# A nanobody against a *Microbacterium* S9 peptidase

The target was the peptidase S9 prolyl oligopeptidase catalytic domain-containing protein of *Microbacterium* sp. 18062, possibly just one domain of it.

Target sequence: MHERLSQNIADGIVAAPLFLGQGIDDEVIPITMQRALDAKLCASGRTVETHEYPGRSHMGVIAQDSPLIDDLFAWADAVAAGAAPGNCGS

Starting nanobody: QVQLVESVGGLVQPGDSLRLSCAASGPTSSIIAMAWFRQVPGKEREFVSHILNSGYTNYADSVEGRFTISRDSAKRTVYLQMNTLAPEDTAAYYCAALGRFPGGLRLADRYDSWGQGTLVTVSS

Folding the sequences together gives this model.
Amino acid sequence: MHERLSQNIADGIVAAPLFLGQGIDDEVIPITMQRALDAKLCASGRTVETHEYPGRSHMGVIAQDSPLIDDLFAWADAVAAGAAPGNCGS
Amino acid sequence: QVQLVESVGGLVQPGDSLRLSCAASGPTSSIIAMAWFRQVPGKEREFVSHILNSGYTNYADSVEGRFTISRDSAKRTVYLQMNTLAPEDTAAYYCAALGRFPGGLRLADRYDSWGQGTLVTVSS
Repeated sequence: MHERLSQNIADGIVAAPLFLGQGIDDEVIPITMQRALDAKLCASGRTVETHEYPGRSHMGVIAQDSPLIDDLFAWADAVAAGAAPGNCGS
Repeated sequence: QVQLVESVGGLVQPGDSLRLSCAASGPTSSIIAMAWFRQVPGKEREFVSHILNSGYTNYADSVEGRFTISRDSAKRTVYLQMNTLAPEDTAAYYCAALGRFPGGLRLADRYDSWGQGTLVTVSS
């Protein structure tokens, strides 16, 4: 009972919008690796919102004082309001 | 409670530009995004643009490239520069603010502060 979700995605089901937030100083997931993933997702035609956070490590990007938390909620509310925001090609 | 005051809209010709502003007052430190929505009578409100407290901006596809949202954070004022206006841009435009920890417990509509709306009419 595997791959039924991936088959549905591969069969052209409209994919949900994505939010990807990354600390520039992430010591676990290098920023270059994240940027490569962002580029692949954008080239696939997905609606992707990418944010980079200077001065934020792997755990620091999700800290209580991180702007990622507020950005994520604001993005989610825009999506819930019927927008499909993304910044591919920006 | 955050209060939002929009500038006066206007009646313009196709191809014209118009700039709207929205000044926020009250407990603005909890604002995480400011947005513009628009509504044609009989239709649901439509997202136009937002600016996040972090500075990131987004636009509805129908206005991207023509409209620009910006902010004067010192005065807590957000602006919408609307260029190349067309008749389909005719609507009531609303400024809205999103507070941290969305107001109420509704998941579908969490913009909890709204301006009174301002009418923009683009003649045909």

The site centred on a helical stretch of the target, where the acidic Asp70, Asp71 and Asp77 lay among the small Ala74 and Ala78. Beside it ran a strand from Glu49 to Tyr53. Residues are numbered sequentially along each chain, not by an antibody scheme, and every edit was to the nanobody. All structures were computed and all binding outcomes inferred from them; nothing was measured.

## The helix and its neighbouring strand

The first mutant combined p.Ala33Val and p.Arg100Gln and was predicted to bind far more weakly than the starting design. Ala33 in CDR1 had only grazed target Ala74, while Arg100 in CDR3 had formed a salt bridge with target Asp70. The mutant could not be placed reliably on the target. Glutamine lacks the charge for that bridge and valine adds bulk, so either could have been responsible.

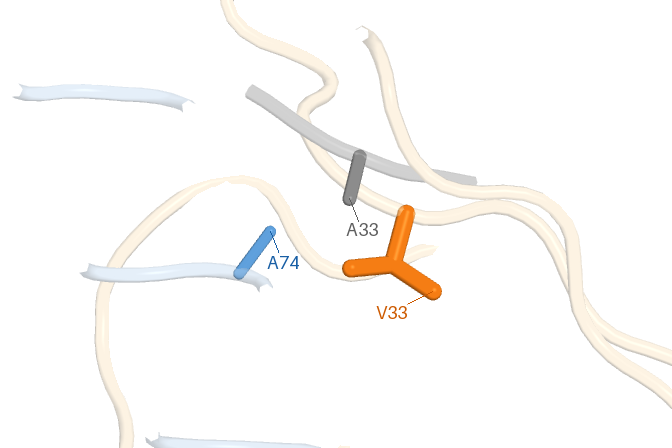
The p.Ala33Val edit beside target Ala74, with the old side chain gray, the new one orange and target residues blue. In every panel, a dashed line is a polar contact in that particular model; the description keeps to bonds found in a majority of the models.

With p.Tyr56Trp and p.Tyr111Arg, predicted affinity decreased. Tyr56 in CDR2 had rested against target His51 and hydrogen-bonded to the backbone of Glu52, whereas Tyr111 in CDR3 had brushed target Asp77. No dependable pose emerged. Tryptophan's larger ring, which lacks a hydroxyl, may have suited the strand poorly, though the arginine could also have contributed.

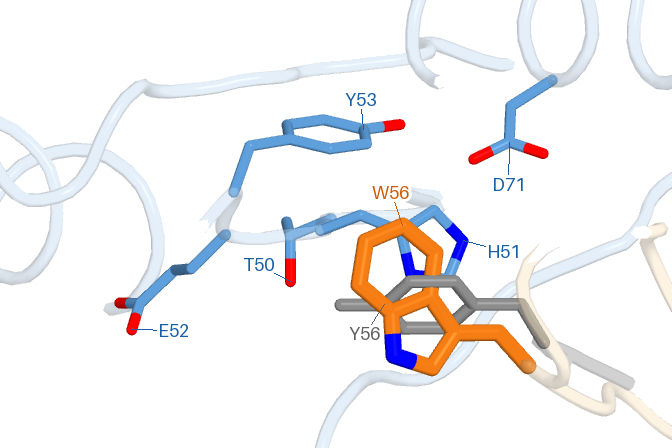
The p.Tyr56Trp edit near target His51, Glu52 and Asp71.

Pairing p.Ile32Leu with p.Ala108Leu was predicted to diminish binding sharply. Ile32 in CDR1 had lain against target Asp70 and Ala74, and Ala108 in CDR3 had scarcely reached target Ala80. The mutant's position was uncertain. Moving a branch point at 32 or adding bulk at 108 might have spoiled a close fit.

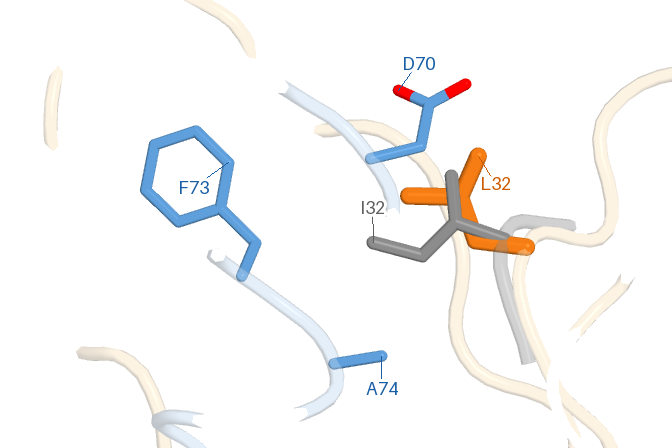
The p.Ile32Leu edit with target Asp70, Phe73 and Ala74.

## The far end of CDR3

The single edit p.Leu107Gly was expected to give a much weaker binder. Leu107 had made only glancing contact with target Ala80, which hardly explained why no reliable complex was found. Glycine removes a hydrophobic side chain and frees the backbone, so the leucine perhaps helped hold CDR3 in shape.

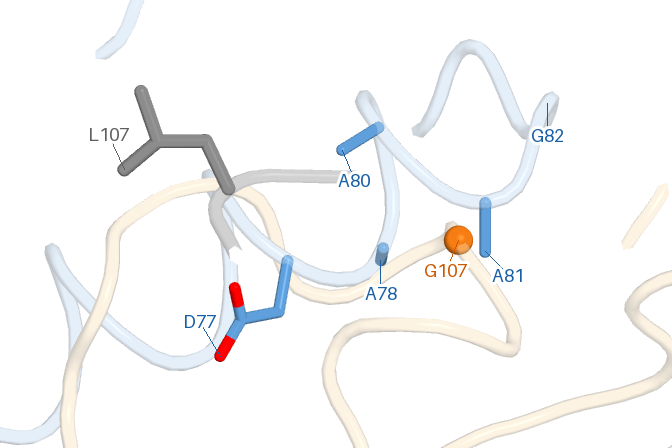
The p.Leu107Gly variant laid onto the earlier pose, near target Asp77, Ala80 and Ala81.

The edit p.Asp112Ala was predicted to boost binding, and this mutant became the current lead. Neither side chain kept steady contact with the target, but the neighbouring Tyr111 gained a hydrogen bond to target Asp77. The effect therefore seemed indirect: removing a negative charge may have eased the approach to an acidic surface or let the loop settle differently.

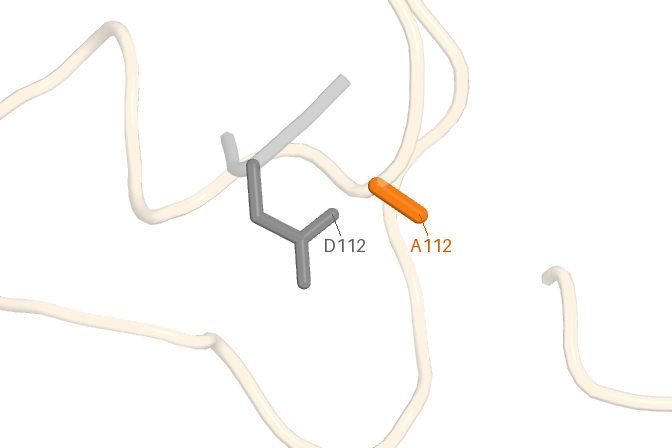
The p.Asp112Ala edit, with no target residue close enough to draw.

## Side chains facing Ala74

Made on this lead, p.Leu52Phe greatly decreased predicted affinity. Leu52 in CDR2 had nestled against target Asp71 and Ala74, and with phenylalanine there was no convincing pose. Alanine's short side chain lets a partner come close to the helix, and a rigid ring probably did not match the space that leucine filled.

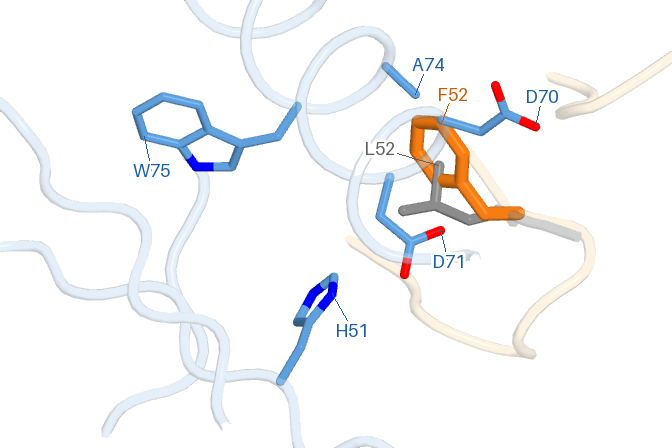
The p.Leu52Phe variant laid onto the earlier pose, near target Asp71, Ala74 and Trp75.

A mutant carrying p.His50Tyr and p.Leu52Val was predicted to bind much more weakly than the current lead. His50 in CDR2 had lightly touched target Ala74, Trp75 and Ala78. No placement was trustworthy afterwards. Tyrosine could have crowded the helix, or valine could have fallen short of leucine's contacts.

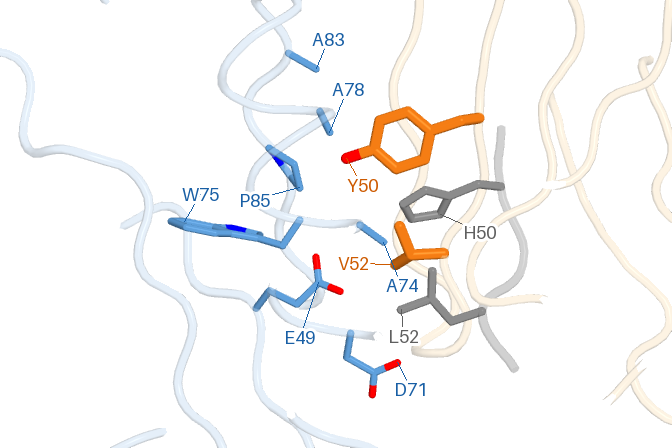
The p.His50Tyr and p.Leu52Val edits near target Asp71, Ala74, Trp75 and Ala78.

Predicted affinity fell steeply with p.His50Gly and p.Leu98Pro. Leu98 in CDR3 had sat against target Ala74 and Asp77, and the mutant had no well-defined pose. Glycine removed the ring at 50 while proline restricted the backbone at 98, so either might have distorted the binding face.

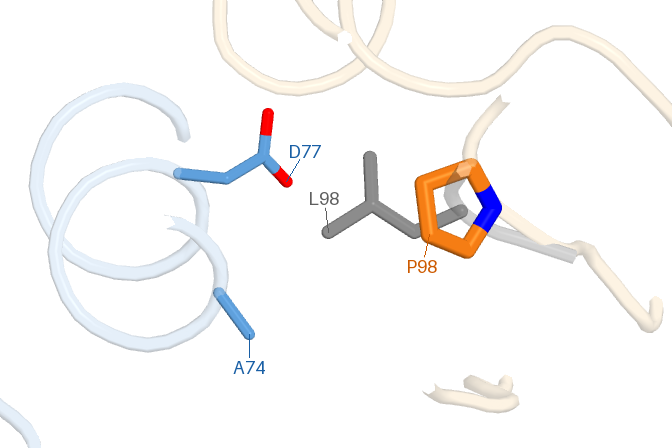
The p.Leu98Pro variant laid onto the earlier pose, beside target Ala74 and Asp77.

Together, p.Ile32Thr and p.Leu98Phe were expected to make a far weaker binder. Both original side chains had met target Ala74, and the new complex could not be modelled with confidence. A smaller, polar threonine and a bulkier phenylalanine were each plausible mismatches for that nonpolar patch.

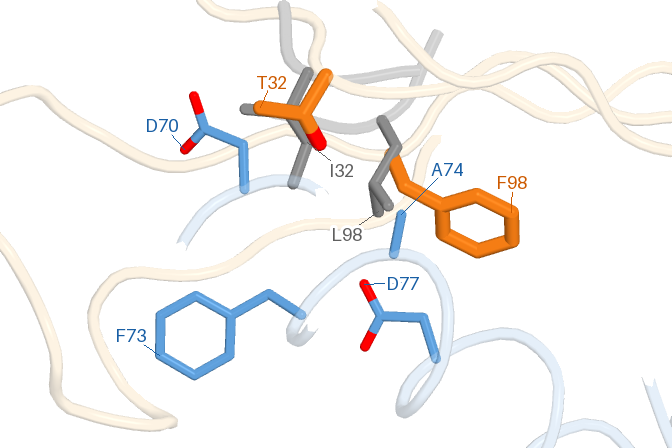
The p.Ile32Thr and p.Leu98Phe edits with target Asp70, Phe73, Ala74 and Asp77.

## Contacts along the acidic surface

The combination of p.Ser54Arg and p.Tyr111Thr was predicted to diminish binding greatly. Ser54 in CDR2 had hydrogen-bonded to target Asp71, and Tyr111 had both leaned on and hydrogen-bonded to target Asp77. The pose became unreliable. Arginine may have been too long for serine's place despite its complementary charge, or threonine too short for tyrosine's.

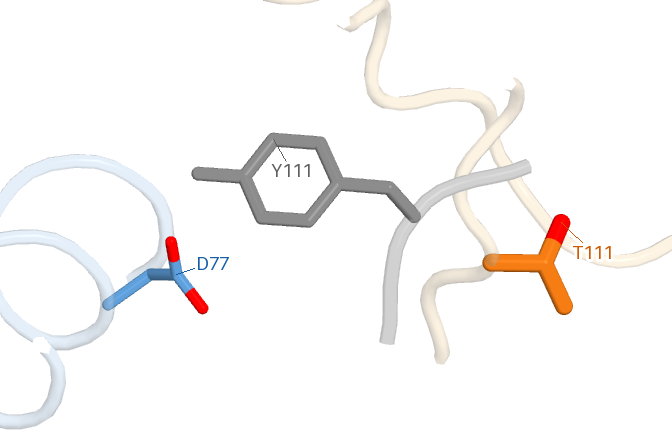
The p.Tyr111Thr variant laid onto the earlier pose, beside target Asp77.

The mutant with p.Ile32Leu and p.Leu52Gly was predicted to bind far more weakly. These positions had covered target Asp70, Asp71 and Ala74, and no firm placement remained. Glycine would leave a gap at 52, but the leucine at 32, never tested alone, could not be cleared of blame.

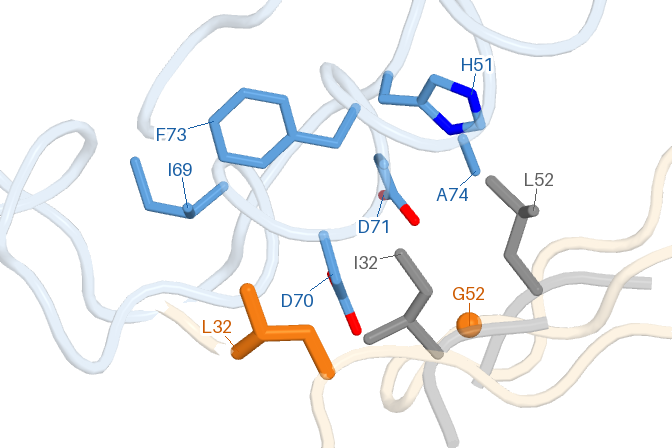
The p.Ile32Leu and p.Leu52Gly edits near target Asp70, Asp71 and Ala74.

On its own, p.Tyr56Gln caused a large decrease in predicted affinity, leaving the pose unresolved. Glutamine can form hydrogen bonds but has no ring to lay against target His51. Tyrosine's particular shape and reach, which also served the backbone of target Glu52, appeared to matter.

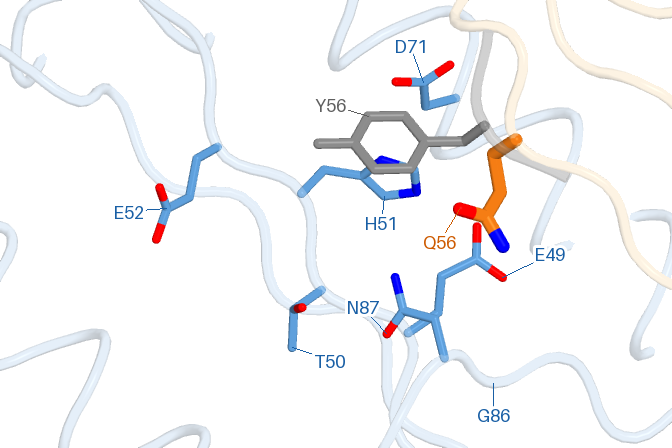
The p.Tyr56Gln edit beside target Glu49, Thr50, His51 and Glu52.

Introducing p.Ser54His and p.Tyr111His was expected to yield a much weaker binder. No credible complex was obtained. Histidine is bulkier than serine and shorter than tyrosine, so it may have failed to reproduce the hydrogen bond to target Asp71, to Asp77, or to both.

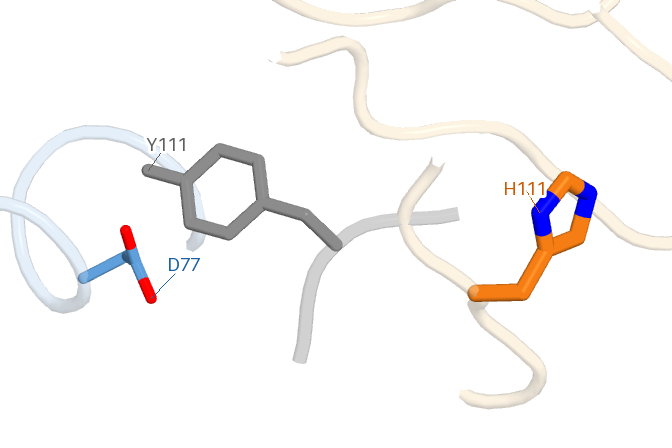
The p.Tyr111His variant laid onto the earlier pose, beside target Asp77.

With p.Leu52Asp and p.Tyr111Arg, predicted affinity decreased markedly, and the nanobody's placement was again doubtful. Aspartate put a negative charge where leucine had touched target Asp71, a likely source of repulsion. Any attraction between Arg111 and target Asp77 did not rescue the pair.

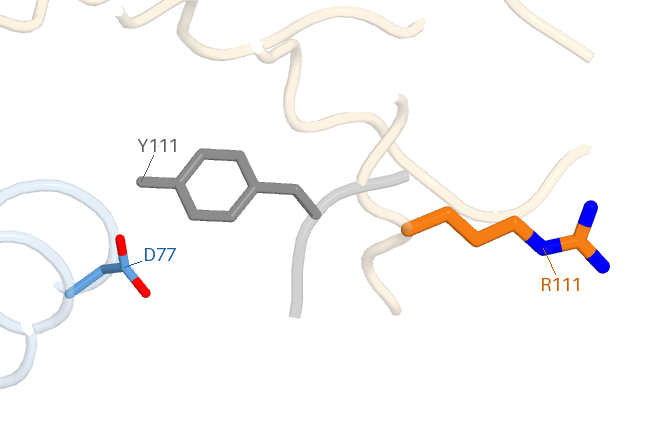
The p.Tyr111Arg variant laid onto the earlier pose, beside target Asp77.

## The flanks of CDR2 and the other loops

The edits p.Asn53Arg and p.Tyr59His were predicted to boost binding, and both were carried into a new lead. Neither original CDR2 residue had held a steady target contact, nor did His59 in this mutant. Arg53, however, formed a salt bridge with target Asp70, lay along Pro67 and Asp70, and hydrogen-bonded to the backbone of Asp65. The backbones of Arg53 and Ser54 also bonded to target Asp71, and Ser54 met target Pro67. A long, positive side chain suited this acidic edge and was the likelier cause, although it was not tested alone.

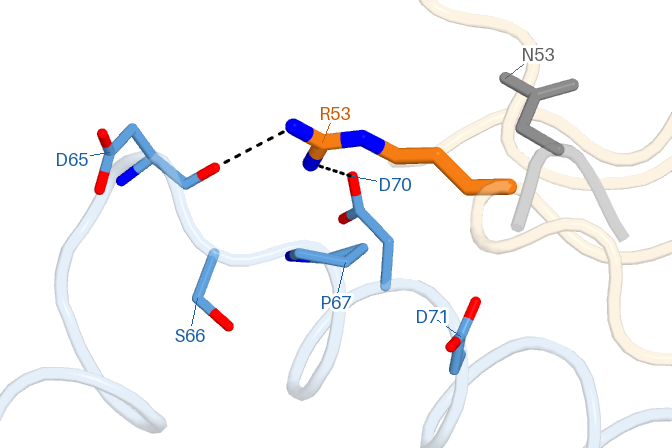
The p.Asn53Arg edit with target Asp65, Ser66, Pro67, Asp70 and Asp71.

Adding p.Ala33Ser and p.Asp109Glu gave a mutant predicted to bind more tightly than the current lead, and both edits were kept. Ser33 grazed target Ala74 just as alanine had, and position 109 in CDR3 had no steady contact before or after. Elsewhere, framework Phe47 gained contact with target Ala81 and Gly82, and His50 settled onto target Ala78, while the nanobody's Asn58 lost its contact with target Pro85. A small shift in seating was possible, but the edited residues' own contacts did not explain the gain.

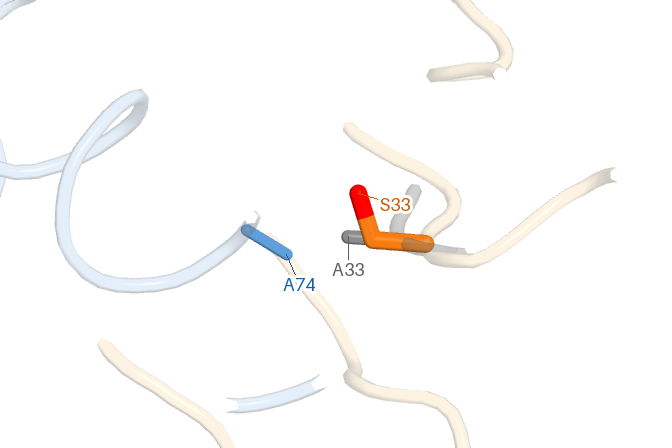
The p.Ala33Ser edit beside target Ala74.

## The whole interface

The best design carried p.Ala33Ser, p.Asn53Arg, p.Tyr59His, p.Asp109Glu and p.Asp112Ala. It was predicted to bind far more tightly than the start, with a confidently modelled interface.

Final nanobody: QVQLVESVGGLVQPGDSLRLSCAASGPTSSIISMAWFRQVPGKEREFVSHILRSGYTNHADSVEGRFTISRDSAKRTVYLQMNTLAPEDTAAYYCAALGRFPGGLRLAERYASWGQGTLVTVSS

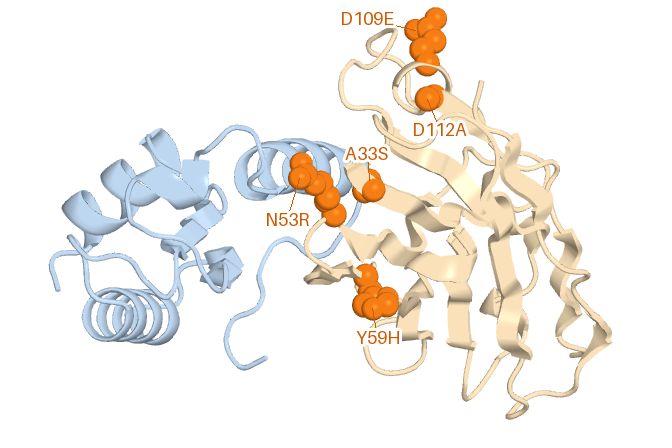
The final complex, with the target pale blue, the binder pale orange and side chains that differ from the start as orange spheres.

The predictions favored medium-sized aliphatic side chains around target Ala74, supplied by Ile32, Leu52 and Leu98. Further along, His50 covered target Ala78, and framework Phe37 and Phe47 met target Ala81. The acidic helix was best matched by positive charges and hydrogen-bond donors: Arg53 and Arg100 for target Asp70, Ser54 for target Asp71, and Arg110 for target Asp77. At the strand, the models favored Tyr56 against target His51 and Glu52, with Asn58 bonding to target Glu49. His59 added a backbone hydrogen bond to target Ala84.

Single edits argued against an aromatic ring at 52, glutamine at 56, glycine at 107 and aspartate at 112. Paired edits suggested, less firmly, avoiding bulk at 54 and keeping Tyr111, although it was not among the final design's main contacts. Overall, the predictions favored leaving the close-fitting centre intact and editing positions that had little or no target contact, provided the loops kept their support.